The site on this DUF2277 domain-containing protein posed a mixed chemical problem: a largely helical surface where small apolar side chains lay beside exposed acids and an arginine. An antibody Fv had to cover the greasy parts while accommodating charges of both signs.

Target sequence: MCRNITALRGLEPAATPEEIQAAALQYVRKVGGLSSISAATRPAVDEAVAEIAAATTRLLERLPERKVPPKTVPPLRRPEVVARLHAHD

Starting Fv: VH: EVQLVQSGAEVKKPGESLKISCKGSGYTFNLYGMGWVRQMPGKGLEWMGDIQPYNSKTTYSEKFKVQVTISADKSISTAYLQWSSLKASDTAMYYCARLRIMLIYGDDRYFDYWGQGTLVTVSS VL: DIVMTQTPLSLSVTPGQPASISCRSSQSLLDSEGYSYLHWYLQKPGQSPQLLIYKVSNRASGVPDRFSGSGSGTDFTLKISRVEAEDVGVYYCSQYLQGTSTFGQGTKVEIK

Co-folded model of the target and the binder:
């Protein structure tokens, strides 16, 4: 399981909507105690992810520019993950 | 609080160009897409296409693919619909609509907020 | 393109009576997780369209509980349990699967 909750401020290139949503989803799953997302839980999860992603985006826009980039990169930027995502395009 | 405000009505002649706009406010512009929907007088809704402003990825209805250009300027939270040469058959109401996308799922898309419409009249 | 077919195209309803609108797609709207991406919009006279129901059965914010949606795959229904005067307008089903969207022809609902 990738650790999508990670430092997003100061990334080059800047954090993408997908990365922000992935972090939000990981938070929602953890707090909700959800090992999987069912038809019954998906609407509530989707609403929570949307709200958290919006708040996170505002946070990153409002924080002062980071002078030193983070040491780690989000999981969605790893070559093996990028290749898997492009296989569906 | 979410608002989509479109540019005003247009009266044009065949062969003229036109660019109409849709400004989004009250939400995080880059987390959503923007679609354009045509409604000809007395007719139903037709999806023309949409854009993801974050990466400028556009998708067009096959019917409209060569007829119009969809673009966005994320720095001013604005999407555009553009014709290079209008025809009388382009006379219609044009709506923008915010495209709810769950990018992490890929296929979870629908239009949750709509602009007031821009009436375009093309006549000689 | 996925063709969306609504029946009926026009519906006159006595106030307080139920109404039902059918929407059929030319292809399955199921995603890989078993969800169907069928949505309903209402355009009241002289207004912009508004989202009514998303993903088959989820009511949009502010939509009264007399509206309900059901169905799966290719066959979907919008029901209004008791029609009120404010419910008049044109109802559209729509899909957004596989990168393109299409609307049904619309069903005009009016009061007898």
């Amino acid at each position: 399981m990738c650790r999508n909750i990670t430092a997003l401020r100061g990334l080059e290139p800047a954090a993408t909507p997908e990365e922000i949503q992935a972090a939000a989803l990981q938070y929602v799953r953890k707090v909700g105690g959800l090992s999987s997302i069912s038809a019954a839980t998906r609407p509530a999860v989707d609403e929570a992810v949307a709200e958290i992603a919006a708040a996170t985006t505002r946070l990153l826009e409002r924080l002062p520019e980071r002078k030193v980039p983070p040491k780690t990169v989000p999981p969605l930027r790893r070559p093996e993950v990028v290749a898997r995502l492009h296989a569906h395009d | 609080e979410v608002q989509l405000v479109q540019s005003g009505a247009e009266v044009k002649k065949p062969g003229e160009s036109l660019k109409i706009s849709c400004k989004g406010s009250g939400y995080t512009f880059n987390l959503y897409g923007m679609g354009w929907v045509r409604q000809m007088p007395g007719k139903g809704l037709e999806w023309m296409g949409d854009i993801q402003p974050y990466n400028s990825k556009t998708t067009y209805s096959e019917k409209f693919k060569v007829q119009v250009t969809i673009s966005a300027d994320k720095s001013i939270s604005t999407a555009y619909l553009q014709w290079s040469s209008l025809k009388a058959s382009d006379t219609a109401m044009y709506y923008c609509a915010r495209l709810r996308i769950m990018l992490i799922y890929g296929d979870d898309r629908y239009f949750d907020y709509w602009g007031q419409g821009t009436l375009v009249t093309v006549s000689s | 393109d996925i063709v969306m077919t609504q029946t009926p195209l026009s519906l006159s309803v006595t106030p307080g009576q139920p109404a039902s609108i059918s929407c059929r797609s030319s292809q399955s709207l199921l995603d890989s997780e078993g969800y169907s991406y069928l949505h309903w919009y209402l355009q009241k006279p002289g207004q912009s369209p508004q989202l009514l129901i998303y993903k088959v059965s989820n009511r949009a914010s502010g939509v009264p509980d007399r509206f309900s949606g059901s169905g799966s795959g290719t066959d979907f229904t919008l029901k209004i349990s008791r029609v009120e005067a404010e419910d008049v307008g044109v109802y559209y089903c729509s899909q957004y699967l596989q990168g393109t969207s299409t609307f049904g022809q619309g069903t005009k609902v009016e009061i007898k």

Every structure and binding outcome here was computed, and none was measured. Numbering is sequential along each chain. Antibody residues are marked heavy or light, and unmarked residues belong to the target.

## Heavy Arg100→Ser

With heavy Arg100→Ser in place, predicted binding was weaker than for the parent, the best design so far. This CDR-H3 arginine had formed a salt bridge with Glu47. Serine lacks both the charge and the reach, a likely explanation, although the variant could not be placed reliably.

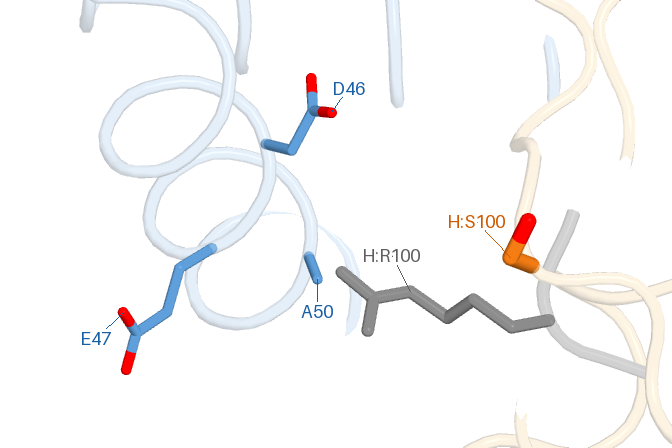
Heavy Arg100→Ser, with the old side chain gray, the new one orange, and target Asp46, Glu47 and Ala50 blue. Dashes in these pictures mark polar contacts in a single prediction; the description keeps to bonds found in a majority of the models.

## Heavy Ile101→Thr and Ile104→Phe

Together, heavy Ile101→Thr and Ile104→Phe made for a worse predicted binder. In CDR-H3, heavy Ile101 had only grazed Gln21, whereas heavy Ile104 lay against Gln21, Ala22 and Leu25. A rigid ring may have fitted poorly there, but the modelled arrangement was uncertain and neither replacement was tested alone.

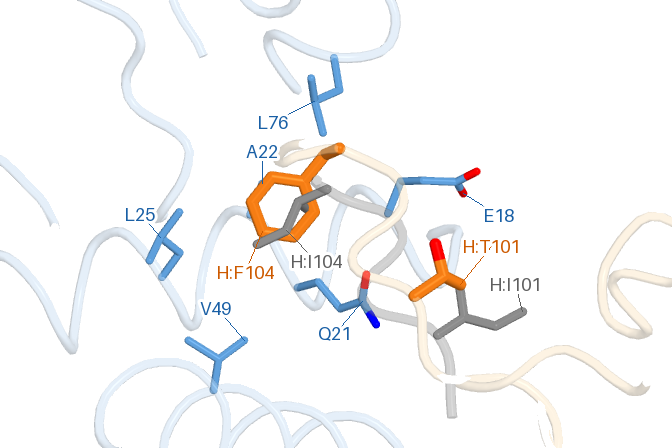
Heavy Ile101→Thr and Ile104→Phe near target Gln21, Ala22 and Leu25.

## Heavy Asp108→Ser

For modelled binding, heavy Asp108→Ser was inconsequential, and the parent was retained. The CDR-H3 aspartate had paired with Arg42 while sitting near the like-charged Asp46. Serine made no lasting contact, but heavy Asp107 took up a bridge to Arg42, perhaps compensating.

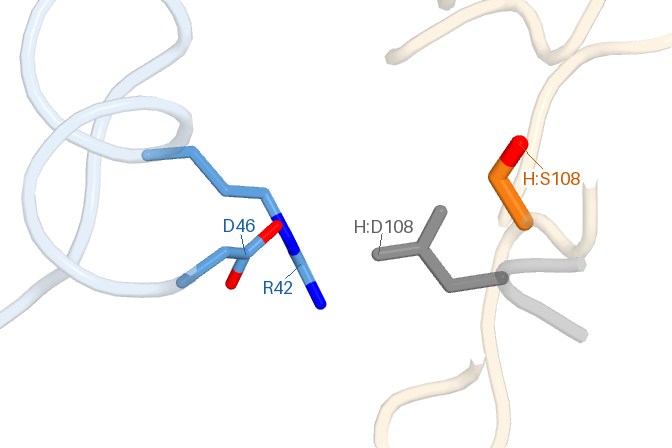
Heavy Asp108→Ser beside target Arg42 and Asp46.

## Heavy Arg100→Lys and Tyr105→Val

For the variant combining heavy Arg100→Lys and Tyr105→Val, predicted affinity fell sharply. The arginine had bridged to Glu47, and the CDR-H3 tyrosine had rested on Arg42 and hydrogen-bonded to Asp46. No trustworthy complex emerged despite the conserved charge, and the loss could not be assigned to either replacement.

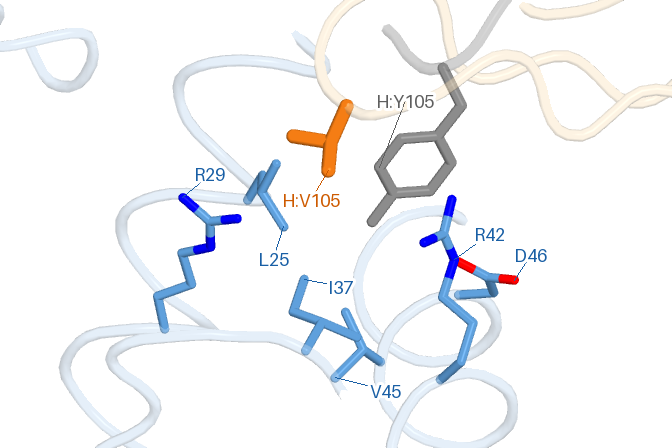
Heavy Tyr105→Val with target Ile37, Arg42, Val45 and Asp46.

## Heavy Arg100→Asn

Heavy Arg100→Asn was modelled next and appeared to impair binding. The variant's position on the target was unresolved, but a short neutral amide cannot reproduce the Glu47 salt bridge. As with serine, the result suggested a need for arginine's reach and charge.

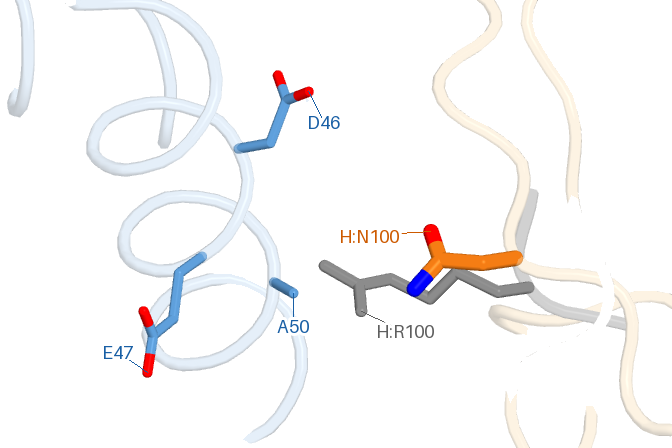
Heavy Arg100→Asn near target Asp46, Glu47 and Ala50.

## Heavy Asn30→Tyr

With heavy Asn30→Tyr in CDR-H1, computed binding was stronger, and this variant became the parent. Asparagine had merely brushed Pro17. Tyrosine packed against Pro17 and Thr57 and hydrogen-bonded to the Ala15 backbone. Its ring and polar tip apparently suited a patch offering both a proline face and exposed main chain.

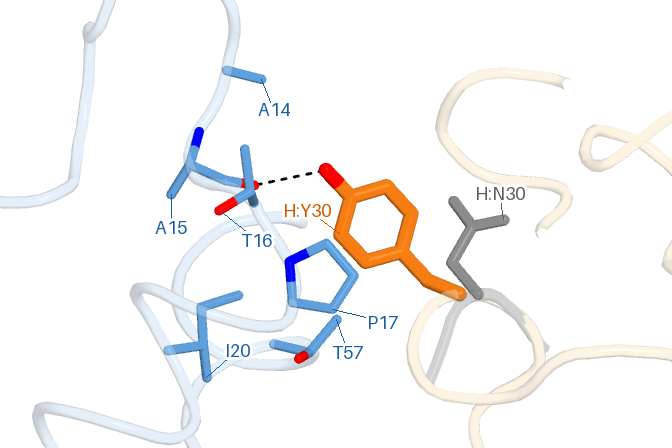
Heavy Asn30→Tyr among target Ala15, Pro17 and Thr57.

## Heavy Met102→Gln

Heavy Met102→Gln made for a far worse binder in the prediction. The CDR-H3 methionine had leaned on Val49. Glutamine is similar in length, but its amide is costly to strip of water against an apolar surface. That remained an inference, since no dependable bound structure was obtained.

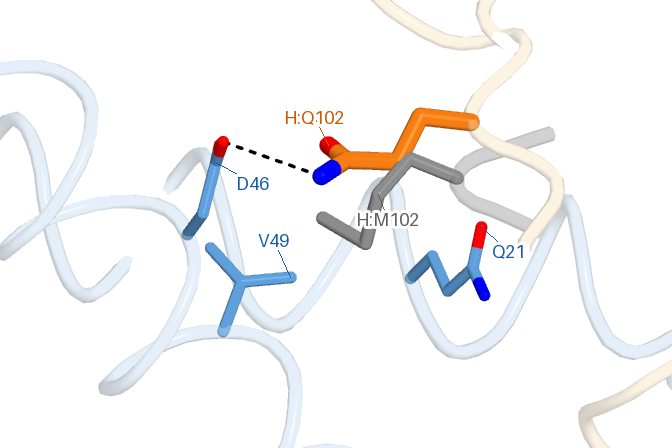
Heavy Met102→Gln with target Gln21, Asp46 and Val49.

## Heavy Leu103→Glu and light Tyr35→Phe

For predicted binding, pairing heavy Leu103→Glu with light Tyr35→Phe was harmful. In CDR-H3, glutamate kept the Glu18 contact and the backbone hydrogen bond to Gln21 but lost Pro17. In CDR-L1, phenylalanine covered Ala39 and Arg42 as tyrosine had. Placing an acid against Glu18 seemed the likelier cause, though no variant isolated it.

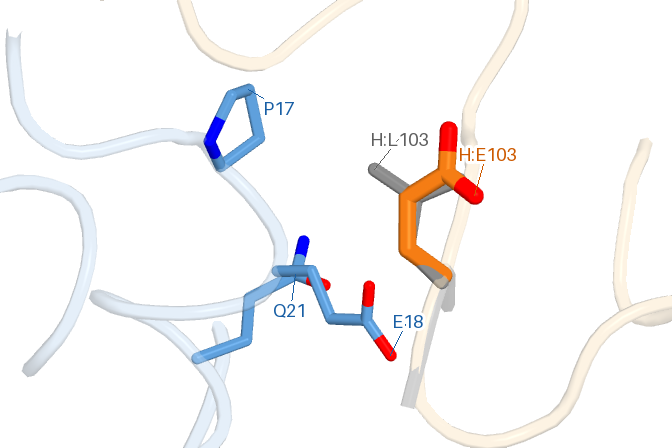
Heavy Leu103→Glu beside target Pro17, Glu18 and Gln21.

## Heavy Tyr30→Val

For the heavy Tyr30→Val variant, expected affinity fell relative to the parent. Valine scarcely reached Pro17 and gave up both the Thr57 packing and the bond to Ala15. Apolar character alone seemed insufficient here.

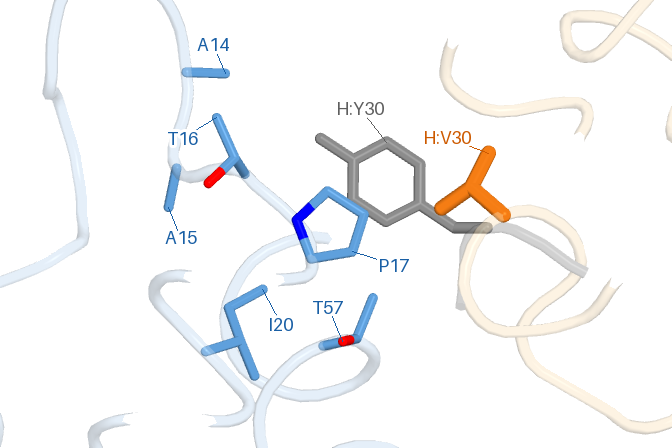
Heavy Tyr30→Val near target Ala15, Pro17 and Thr57.

## Heavy Thr28→His

When modelled, heavy Thr28→His appeared to leave binding unaffected, and it was not carried forward. The CDR-H1 threonine had touched Ala54 and Thr57, while histidine touched Thr57 and Arg58, seemingly an even trade along the helix.

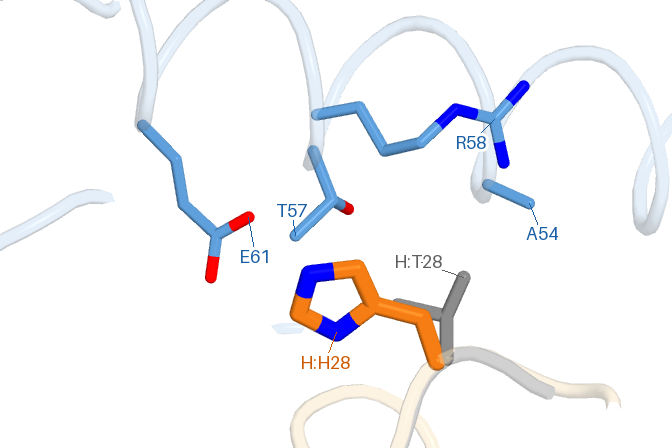
Heavy Thr28→His with target Ala54, Thr57, Arg58 and Glu61.

## Light Lys55→Glu

With light Lys55→Glu in place, predicted binding was much weaker than for the parent. This CDR-L2 lysine had bridged to Asp46 despite lying near Arg42. The variant found no convincing placement, plausibly because reversing the charge turned attraction to Asp46 into repulsion.

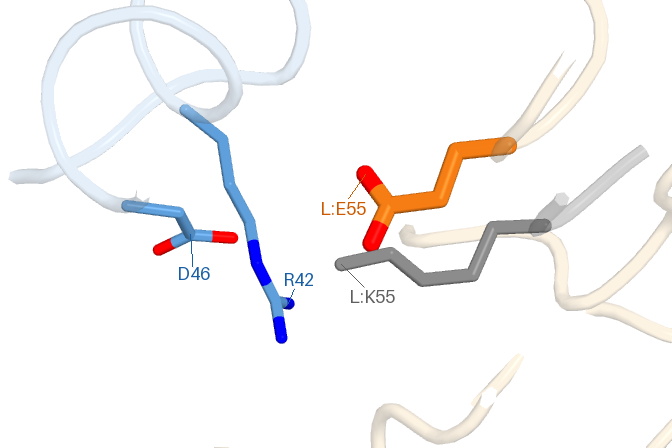
Light Lys55→Glu beside target Arg42 and Asp46.

## Heavy Leu103→Tyr

Heavy Leu103→Tyr made for a better predicted binder and was kept. Like leucine, tyrosine lay on Pro17 and Glu18, with its backbone bonded to Gln21. Next door, heavy Ile104 exchanged Ala22 for Val49. The loop may have seated better, but the contacts did not clearly explain the gain.

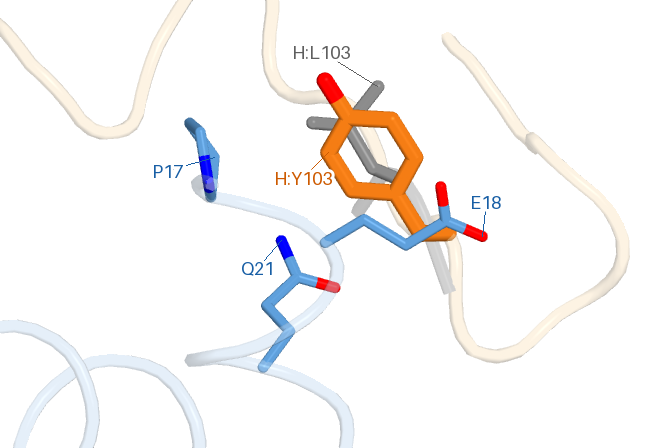
Heavy Leu103→Tyr with target Pro17, Glu18 and Gln21.

## Heavy Tyr30→Val alongside heavy Tyr103

In the new parent, heavy Tyr30→Val was again harmful to computed binding. Valine only skimmed Pro17 and Thr57, the Ala15 bond disappeared, and heavy Thr28 left Ala54. Added packing of heavy Tyr103 on Gln21 and light Tyr35 on Arg42 apparently could not compensate.

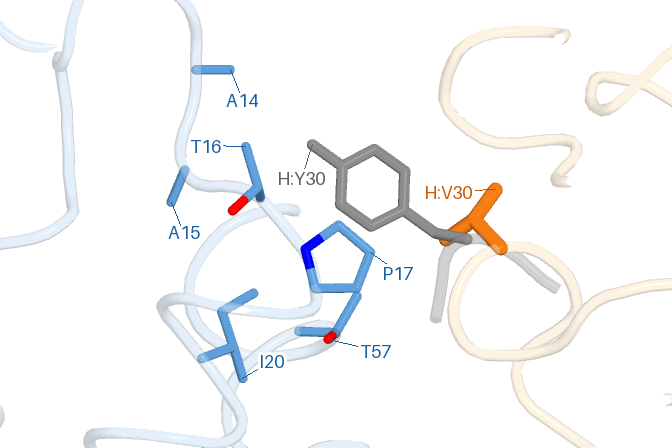
Heavy Tyr30→Val among target Ala15, Pro17 and Thr57.

## Heavy Thr28→Val

For the heavy Thr28→Val variant, predicted affinity rose, making it the parent. Valine held Ala54 and Thr57 and added Arg58, whereas histidine had reached Arg58 but lost Ala54. Swapping a hydroxyl for a methyl preserved the branched shape and probably matched the helix's aliphatic surface better.

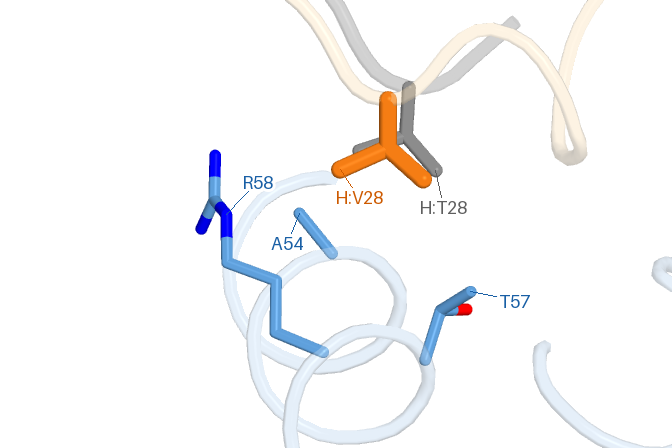
Heavy Thr28→Val beside target Ala54, Thr57 and Arg58.

## Heavy Tyr105→Val and light Lys55→Arg

Modelled together, heavy Tyr105→Val and light Lys55→Arg appeared to enhance binding, and both were carried forward. By now heavy Tyr105 had no persistent contact, and valine just grazed Arg42. Light Arg55 kept the Asp46 bridge and also packed against Arg42, as flat guanidinium groups can despite their like charge.

Elsewhere, heavy Leu31 gained Thr57, heavy Ile104 gained Ile37, and heavy Arg100 recovered a Glu47 bridge that had lapsed, while heavy Tyr103 lost Pro17. Neither replacement could be credited alone.

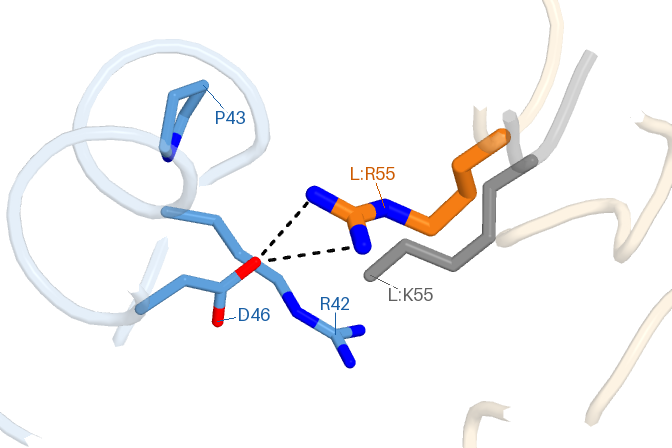
Light Lys55→Arg with target Arg42, Pro43 and Asp46.

## Heavy Ile104→Leu

With heavy Ile104→Leu in place, modelled binding was weaker. Isoleucine had nestled among Leu25, Ile37, Arg42, Val45 and Val49, but leucine retained only Leu25, suggesting that the branch position mattered. Heavy Leu31 also lost Thr57, although heavy Tyr103 regained Pro17 and heavy Arg100 bonded to the Asp46 backbone.

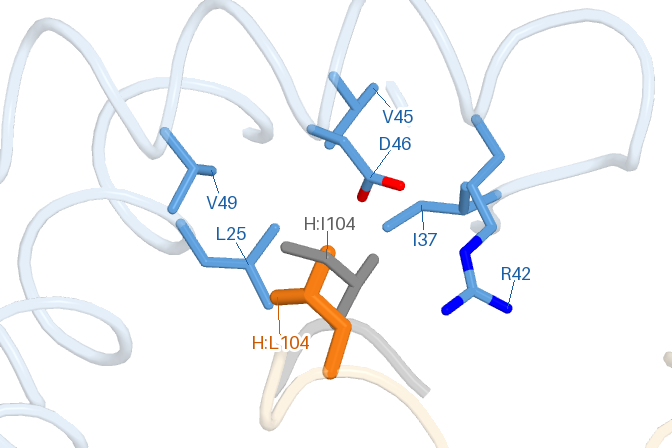
Heavy Ile104→Leu among target Leu25, Ile37, Arg42, Val45 and Val49.

## Light Arg55→Asp

Light Arg55→Asp made for a far worse predicted binder. Aspartate bridged to Arg42 but set a negative charge beside Asp46, the arginine's former partner. Heavy Arg100 traded its Glu47 bridge for a bond to the Asp46 backbone, heavy Met102 lost Val49, and heavy Leu31 lost Thr57. Complementing Asp46 seemed to matter more here than complementing Arg42.

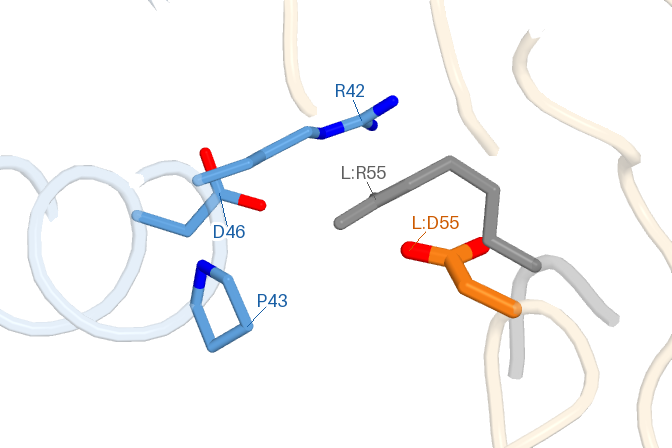
Light Arg55→Asp near target Arg42, Pro43 and Asp46.

## What the predictions favored

The best design carried heavy Thr28→Val, Asn30→Tyr, Leu103→Tyr and Tyr105→Val, plus light Lys55→Arg. It was predicted to bind far better than the starting Fv, through a confidently modelled interface.

Final Fv: VH: EVQLVQSGAEVKKPGESLKISCKGSGYVFYLYGMGWVRQMPGKGLEWMGDIQPYNSKTTYSEKFKVQVTISADKSISTAYLQWSSLKASDTAMYYCARLRIMYIVGDDRYFDYWGQGTLVTVSS VL: DIVMTQTPLSLSVTPGQPASISCRSSQSLLDSEGYSYLHWYLQKPGQSPQLLIYRVSNRASGVPDRFSGSGSGTDFTLKISRVEAEDVGVYYCSQYLQGTSTFGQGTKVEIK

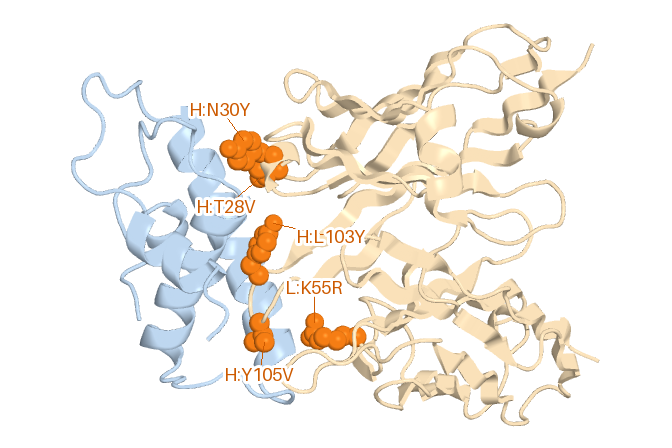
The final complex, with the target pale blue, the binder pale orange, and side chains differing from the start as orange spheres.

Around Pro17 and the helix bearing Ala54 and Thr57, the predictions favored apolar and aromatic packing: compact heavy Val28, and heavy Tyr30 reaching the Ala15 backbone, supported by the unvaried heavy Leu31 and heavy Tyr54. In CDR-H3 they favored apolar heavy Met102 on Val49, aromatic heavy Tyr103 over Glu18 and Gln21, and β-branched heavy Ile104 among the aliphatic residues around Leu25.

On the charged face they favored long cations, heavy Arg100 for Glu47 and a basic residue at light 55 for Asp46, with Arg42 met by light Tyr35 and a CDR-H3 aspartate. They argued against acids at light 55, short side chains at heavy 30 or 100, an amide at heavy 102, leucine at heavy 104 and, less certainly, an acid at heavy 103.